The target is a bacterial 2-polyprenyl-3-methyl-5-hydroxy-6-methoxy-1,4-benzoquinol methylase.

Target sequence: MNCKKVAPFLGMDKKKPLYYKNIRMKTDTCLHEQIVDYINKISGNKKLKILDWGCGEGALAQRLFDLGHDVIGVDIDAKNFKAECEFFQLDFNNKNEVEKFINKNYKFDLILGIEVIEHVKSPYEYLDYIYRLCQKDTIVIVSTPNIASWWGRFWFLLTGELWGFSYDSWDDPGHINPISEIEMRRILEEKNFELLDIWEGGKLPIVWFYNIKRFFISLFMLPFQIIMKGRKKGWVLVYVFKKGKKD

Starting minibinder: DDDSYIKILKIYFKKLDDGTIIIKIKLYDKDDKELYDITMIFSKDSLKIIMKEGDDTYIYKAN

Backbone model:
Amino acid sequence: MNCKKVAPFLGMDKKKPLYYKNIRMKTDTCLHEQIVDYINKISGNKKLKILDWGCGEGALAQRLFDLGHDVIGVDIDAKNFKAECEFFQLDFNNKNEVEKFINKNYKFDLILGIEVIEHVKSPYEYLDYIYRLCQKDTIVIVSTPNIASWWGRFWFLLTGELWGFSYDSWDDPGHINPISEIEMRRILEEKNFELLDIWEGGKLPIVWFYNIKRFFISLFMLPFQIIMKGRKKGWVLVYVFKKGKKD
Amino acid sequence: DDDSYIKILKIYFKKLDDGTIIIKIKLYDKDDKELYDITMIFSKDSLKIIMKEGDDTYIYKAN
């Protein structure tokens, strides 16, 4: 993994976009590499049937396809999809379209929802669809912005706004649902999912040497970072889960 | 992962004869592994910041 060679936050900066094989990566720096590393650990040499449930332009899907996996990408934006894998255009807010896809009865080893759930109108409905797409042993990986990151806590303390969920973020990049770790755990439990792991994704530095202003804010925040509790170290939280067992 | 996160902060201050101020900040994890080494040099008309993170070195200069 070469994420140390890429400056933090370039994937989120429209003026400094990051690419995989000319496909725009619209995520935090290192997140796709971290997800792939995780998938490699749990799959070994096994070829997986993977659903990329909200694949965007297909950067992660193409990366997994190149590793030899059988990938299906699903997204509302067919115009900008650029990966070589199978693709279905689908609006998650359109129940009839989703039902048609579910009724294809694919058998998935792995379902990915990477930086998608914060864009949907109903996180409950999004996760319900994932549950219905799962087999007994299907692994699900979902990521969403960590609103409790040390930078996010600083930003909220200062402005009263959640980092990445400003008034304008509603329209671009379309962040409408900030989701806390507690909320996600409760929804997963209510939907009969078994949570297997949570880890911190993206590259959130302890000292943010992006510019001089953020450098000095980082220095000011150092004592607070030391005493902060919870998952403060990542730009994203990554949840790994599967269908739970009744009783 | 608690092995890669800051636990200890040490600050060193030195004023040179020509009025230059040097501030060093060293950051350590729970096992005393140095995570960051930051040197700020405040001279009469300039600021230099050197930050080391593992094998990487970052330098900022302002005149």

Every structure and effect on binding described here was computed, with outcomes judged by an interface score rather than an experiment.

## Design 1: Y58K

With Y58K, in the binder's fifth strand, the design ranked far lower than its parent, the starting sequence. Tyr58 had rested against Phe209 in a target loop, and the lysine variant could not be placed reliably on the target. Exchanging a broad aromatic ring for a flexible, charged chain may have cost a contact that this parent needed.

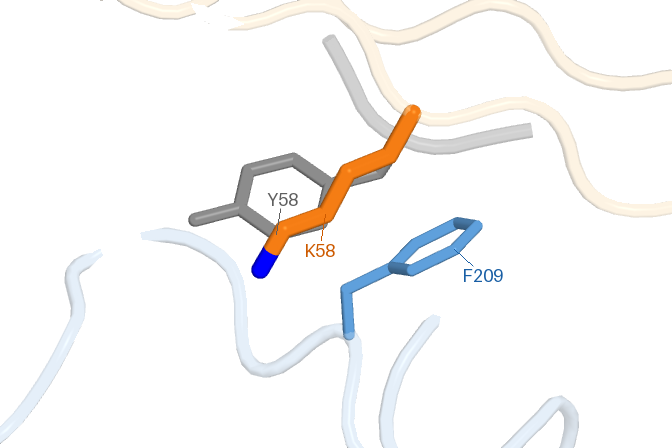
Y58K laid onto the parent's pose beside target Phe209, with the old side chain in gray, the new one in orange and target residues in blue. These views use one predicted model apiece and draw its polar contacts as dashes; the description keeps to bonds found in a majority of the models.

## Design 2: K7E and Y60E

The pair K7E and Y60E was predicted to destabilize the complex severely, and the parent was kept. Lys7, in the first strand, had only grazed the target's Ile226, whereas Tyr60, in the fifth, lay against its Phe209 and Ile212. No convincing binding mode emerged. A carboxylate is costly to bury among hydrophobic side chains, making Y60E the likelier cause, though the two mutations were not separated here.

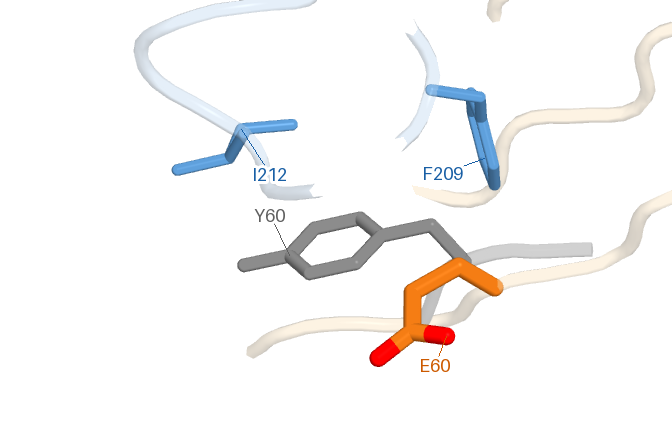
Y60E overlaid on the parent's pose, with target Phe209 and Ile212.

## Design 3: L27H

L27H sharply reduced predicted binding and was dropped. Leu27, in the second strand, had met Leu222 on a target helix, a natural pairing of two aliphatic side chains. Histidine is flatter and more polar, and probably suited that greasy surface poorly. Its own contacts could not be read because the modelled complex was too uncertain.

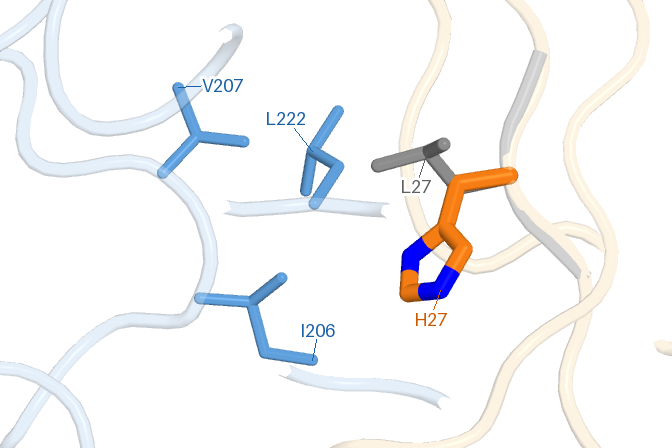
L27H set onto the parent's pose near target Ile206, Val207 and Leu222.

## Design 4: S4M, Y5H and L9M

Combining S4M, Y5H and L9M gave a design that was inferior by the score, so the parent stayed. The binder's Ser4 had no consistent partner, and its Leu9 only brushed target Leu222. Tyr5, in the N-terminal loop, did much more, touching the target's Ile206, Gln225, Lys232 and Lys233 and hydrogen bonding to Gln225. The smaller histidine may have been unable to span that site, but with simultaneous changes and no dependable pose, this remained an inference.

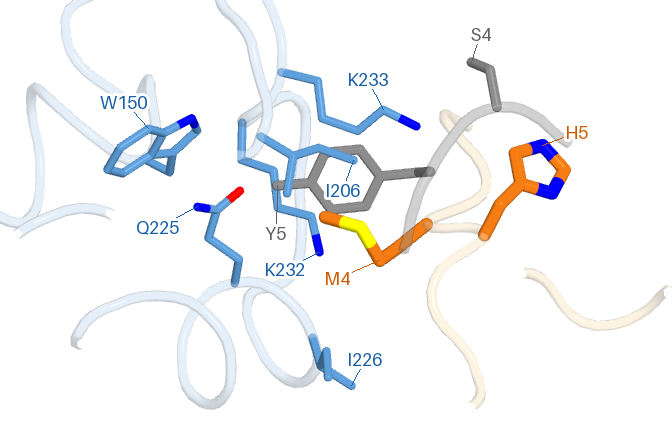
Y5H and S4M, with target Trp150, Ile206, Gln225, Ile226, Lys232 and Lys233.

## Design 5: Y60Q

Y60Q on its own ranked far below the parent and was discarded. Tyr60 had covered target Phe209 and Ile212, and without it the binder found no well-defined placement. Glutamine is about the size of glutamate but neutral, so a negative charge was not needed to produce a large drop. Loss of the ring's nonpolar surface would fit both substitutions.

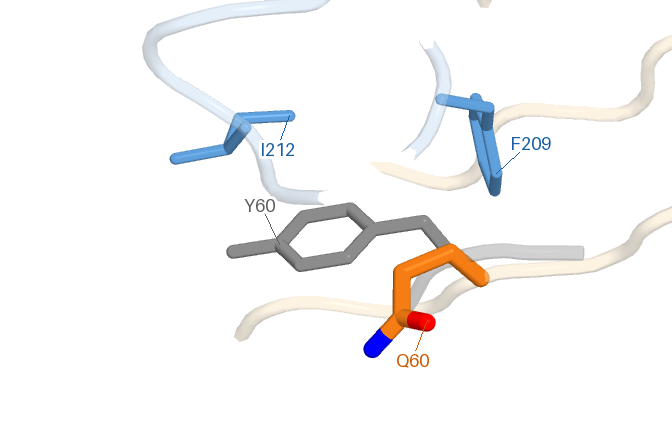
Y60Q superimposed on the parent's pose next to target Phe209 and Ile212.

## Design 6: Y5F and Y36K

Predicted binding was greatly reduced by Y5F with Y36K, and neither was retained. Phenylalanine kept the ring at position 5 but lacked the hydroxyl, the likely source of the hydrogen bond to target Gln225. Tyr36, in the third strand, had nestled against the target's Ile206 and Val207 and hydrogen bonded to the Ile206 backbone, a dual role that lysine would struggle to fill. The pose became unreliable, and either mutation could have been responsible.

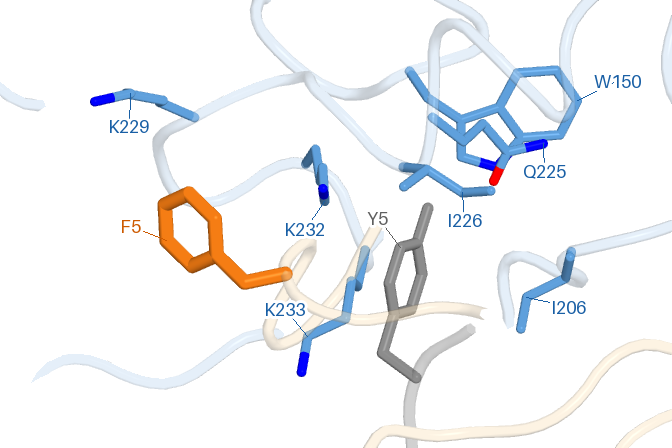
Y5F on the parent's pose, surrounded by target Trp150, Ile206, Gln225, Ile226, Lys229, Lys232 and Lys233.

## Design 7: I25M, I38L and I49K

Together, I25M, I38L and I49K were far inferior by the score, leaving the parent in place. These isoleucines sat on neighboring strands: Ile25 against target Leu219, Ile38 against Val207 and Phe215, and Ile49 against Phe209, Phe215 and Phe216. The variant had no trustworthy pose. Lysine among the phenylalanines looked the harshest change, although the other mutations also removed β-branched residues, which suit strands well.

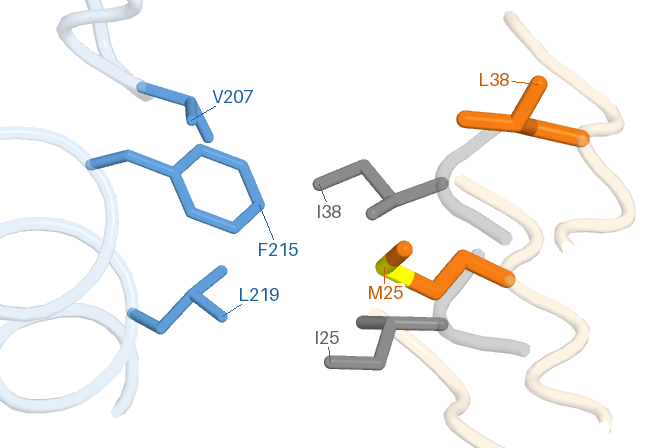
I25M and I38L mapped onto the parent's pose, with target Val207, Phe215 and Leu219.

## Design 8: K7L, K10G and L35K

A design carrying K7L, K10G and L35K ranked much lower and was set aside. The binder's Lys7 and Leu35 had only skimmed target Ile226 and Ile206, respectively, and Lys10 had no regular partner. Such marginal contacts did not explain why the pose became uncertain. Glycine in the first strand may have weakened the binder's own sheet.

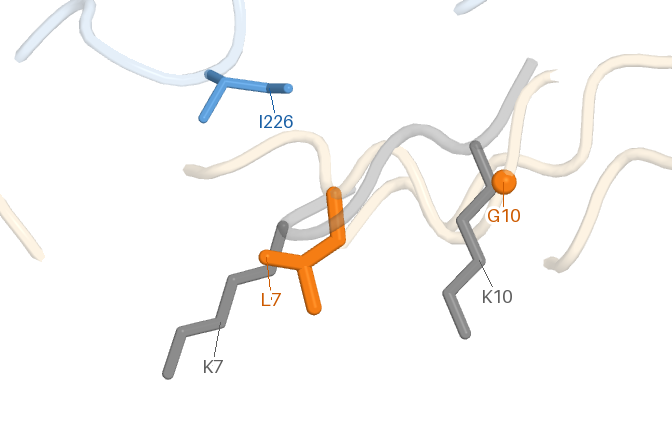
K7L and K10G placed on the parent's pose, with target Ile226.

## Design 9: L35T and Y58K

Pairing L35T with Y58K improved predicted binding, and this design became the parent. In the third strand, Thr35 gave up leucine's faint contact with target Ile206, while Lys58 lay against Phe209 as the tyrosine had. Elsewhere, the binder's Leu27 and Asp29 gained contact with Ile206, its Ile6 reached Gln225, and its Ile25 left Leu219.

Y58K alone had ranked far lower, so L35T made the difference in this background. Lysine's methylene chain can lie along an aromatic ring, but it apparently needed support here, perhaps from strand-favoring threonine settling the sheet. L35T was never tried alone, so whether Lys58 added anything was unclear.

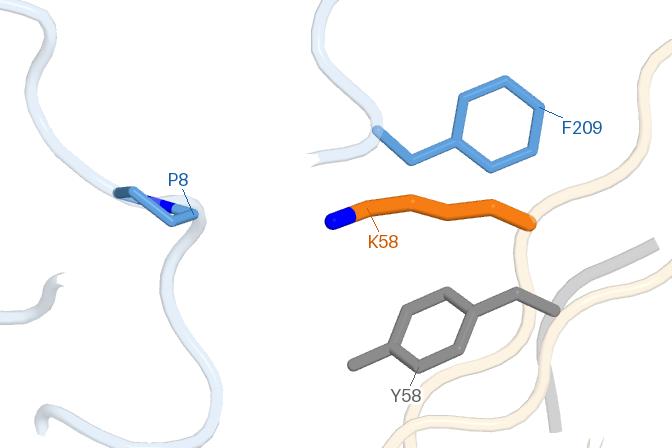
Y58K with target Pro8 and Phe209.

## Design 10: I38L and E53N

I38L plus E53N was predicted to destabilize the complex strongly, and the new parent stood. Ile38 had adjoined target Val207 and Phe215, while Glu53, in the fourth strand, made only glancing contact with Lys203 and Pro205. The variant's placement was too doubtful to interpret. Both designs containing I38L ranked far lower, hinting that side-chain shape mattered there, but neither isolated it.

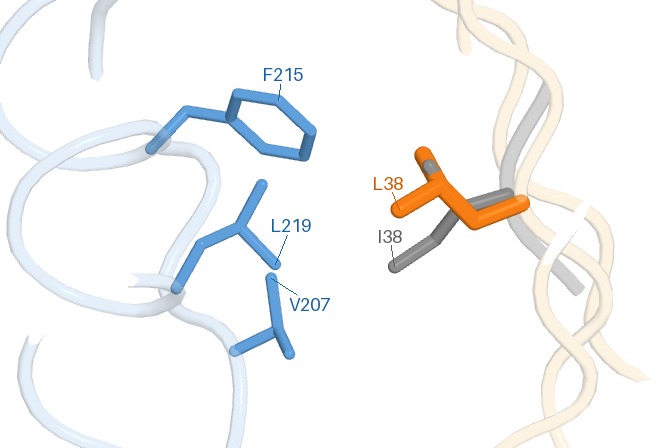
I38L overlaid on the parent's pose among target Val207, Phe215 and Leu219.

## Design 11: E53V

The single mutation E53V ranked higher and was carried forward. Where glutamate had hovered near the target's Lys203 and Pro205, valine settled against its Pro8. The binder's Met51 and Lys58 also picked up target Phe9, and Leu47 reached Phe216. A compact, nonpolar, strand-favoring residue seems to have let this edge of the sheet engage the target's N-terminal loop.

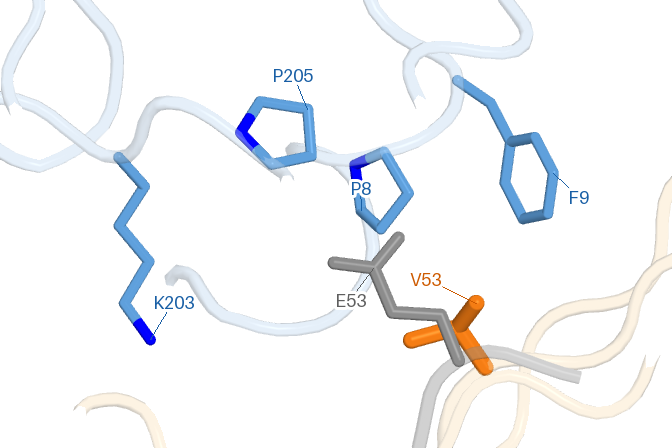
E53V with target Pro8, Phe9, Lys203 and Pro205.

## Design 12: S4N, D31S and I49V

Introducing S4N, D31S and I49V reduced predicted binding substantially, so the parent was unchanged. In that parent, Ser4 touched target Ile226, the loop residue Asp31 formed a salt bridge with Lys233, and Ile49 contacted Phe209, Ile212, Phe215 and Phe216. Serine could not preserve the charge pair, and valine offered less hydrophobic surface. Without a credible pose, the loss could not be assigned to one mutation.

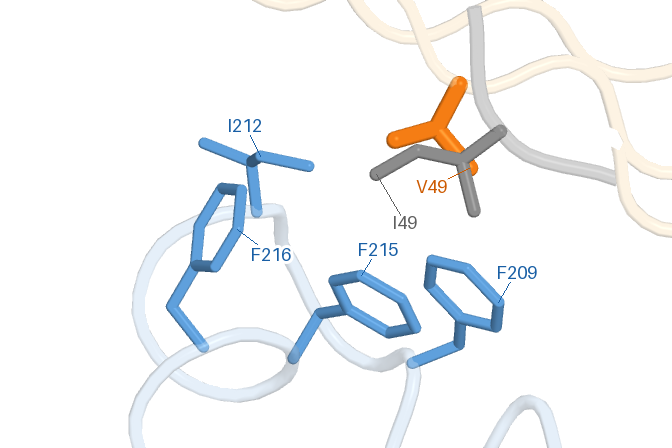
I49V amid target Phe209, Ile212, Phe215 and Phe216.

## Design 13: I49V

By itself, I49V left predicted binding essentially unchanged and was not adopted. Valine, shorter by one carbon, lost target Phe216 but kept Phe209, Ile212 and Phe215. This fourth-strand position therefore tolerated a smaller hydrophobic residue, and the preceding drop probably involved the other mutations or their combination with this one.

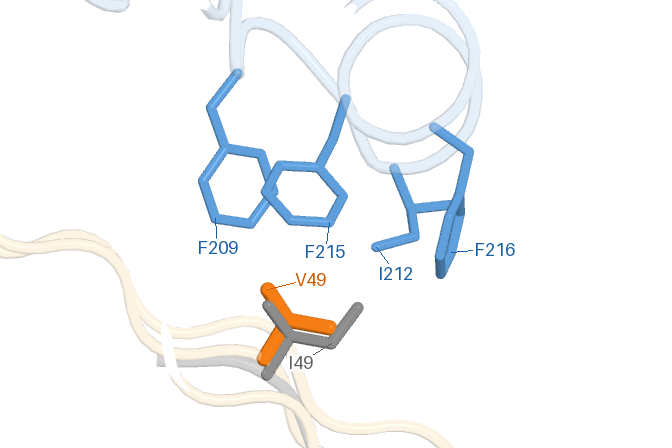
I49V with target Phe209, Ile212, Phe215 and Phe216.

## Design 14: K14T and V53E

K14T with the reversion V53E ranked far lower, and the parent was retained. Position 14, in the first strand, had no lasting target contact with either residue. Glu53 lost valine's contact with target Pro8 and only grazed its Lys4 and Lys203. The binder's Met51 and Lys58 let go of target Phe9, and Tyr36 lost its hydrogen bond to the Ile206 backbone. This largely mirrored the gain from E53V, pointing to the reversion, though K14T may have contributed.

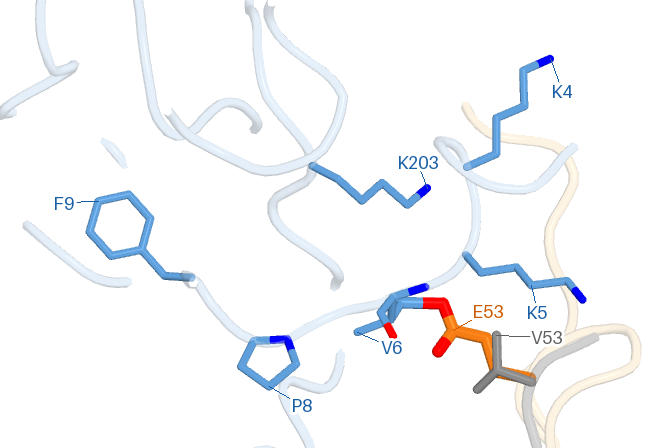
V53E with target Lys4, Lys5, Val6, Pro8, Phe9 and Lys203.

## Design 15: S4N, K7E and K26F

The combination of S4N, K7E and K26F was superior by the score and replaced the parent. Asn4 touched target Ile226 as serine had, while binder positions 7 and 26, in the first and second strands, had no steady target partner before or after. Asp31 even lost its salt bridge to target Lys233 and came near the like-charged Glu200, so the contacts did not explain the gain. S4N and K7E had each appeared in a much lower-ranking design, showing that a mutation cannot be judged from one combination.

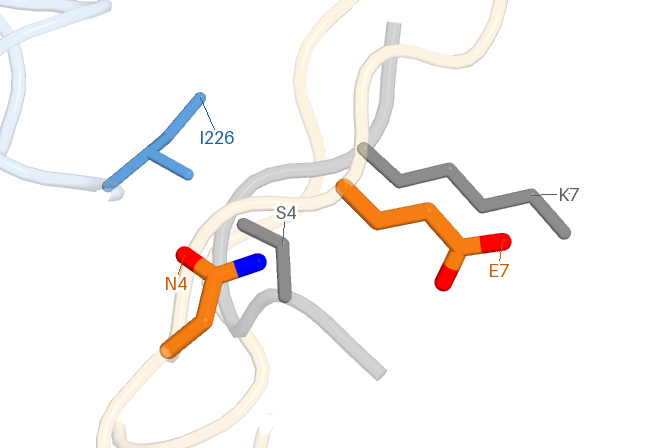
S4N and K7E with target Ile226.

## The resulting binder

Design 15 was the best overall, carrying S4N, K7E, K26F, L35T, E53V and Y58K. It ranked far higher than the start and had a confidently predicted interface.

Final sequence: DDDNYIEILKIYFKKLDDGTIIIKIFLYDKDDKETYDITMIFSKDSLKIIMKVGDDTKIYKAN

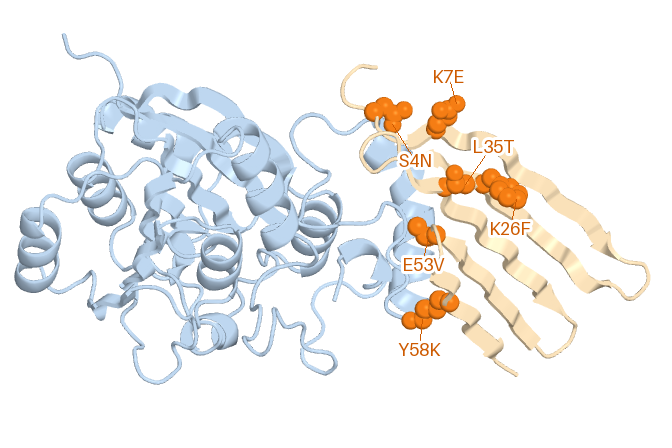
The whole final complex, with the target in pale blue, the binder in pale orange and side chains that differ from the start as orange spheres.

## What the target wants

The predictions favored a hydrophobic sheet face laid across the target's Ile206–Phe209 loop and the helical surface from Ile212 to Ile226. Binder Ile6, Leu27, Ile38, Met40, Leu47, Ile49, Met51 and Tyr60 supplied that face. The evidence was clearest for leucine at 27 and an aromatic ring at 60, while 49 accepted isoleucine or valine. Valine at 53 extended the interface to target Pro8 and Phe9.

Tyr5 and Tyr36 combined packing with hydrogen bonds, to target Gln225 and the Ile206 backbone, and were retained throughout. Lys58 lay against target Phe9 and Phe209 and hydrogen bonded to the backbone of Phe209 and Tyr210, but was favored only alongside Thr35. At the rim, the final model paired binder Asp1 with target Lys229, Asp29 and Asp32 with Lys233, and Glu34 with Lys203, though none of these salt bridges was tested by mutation.

The predictions argued against polar replacements at 27 and 60, glutamate at 53 and, less certainly, lysine at 36 or 49 and glycine within a strand. They favored keeping the center of the sheet face nonpolar and placing charges around its edge.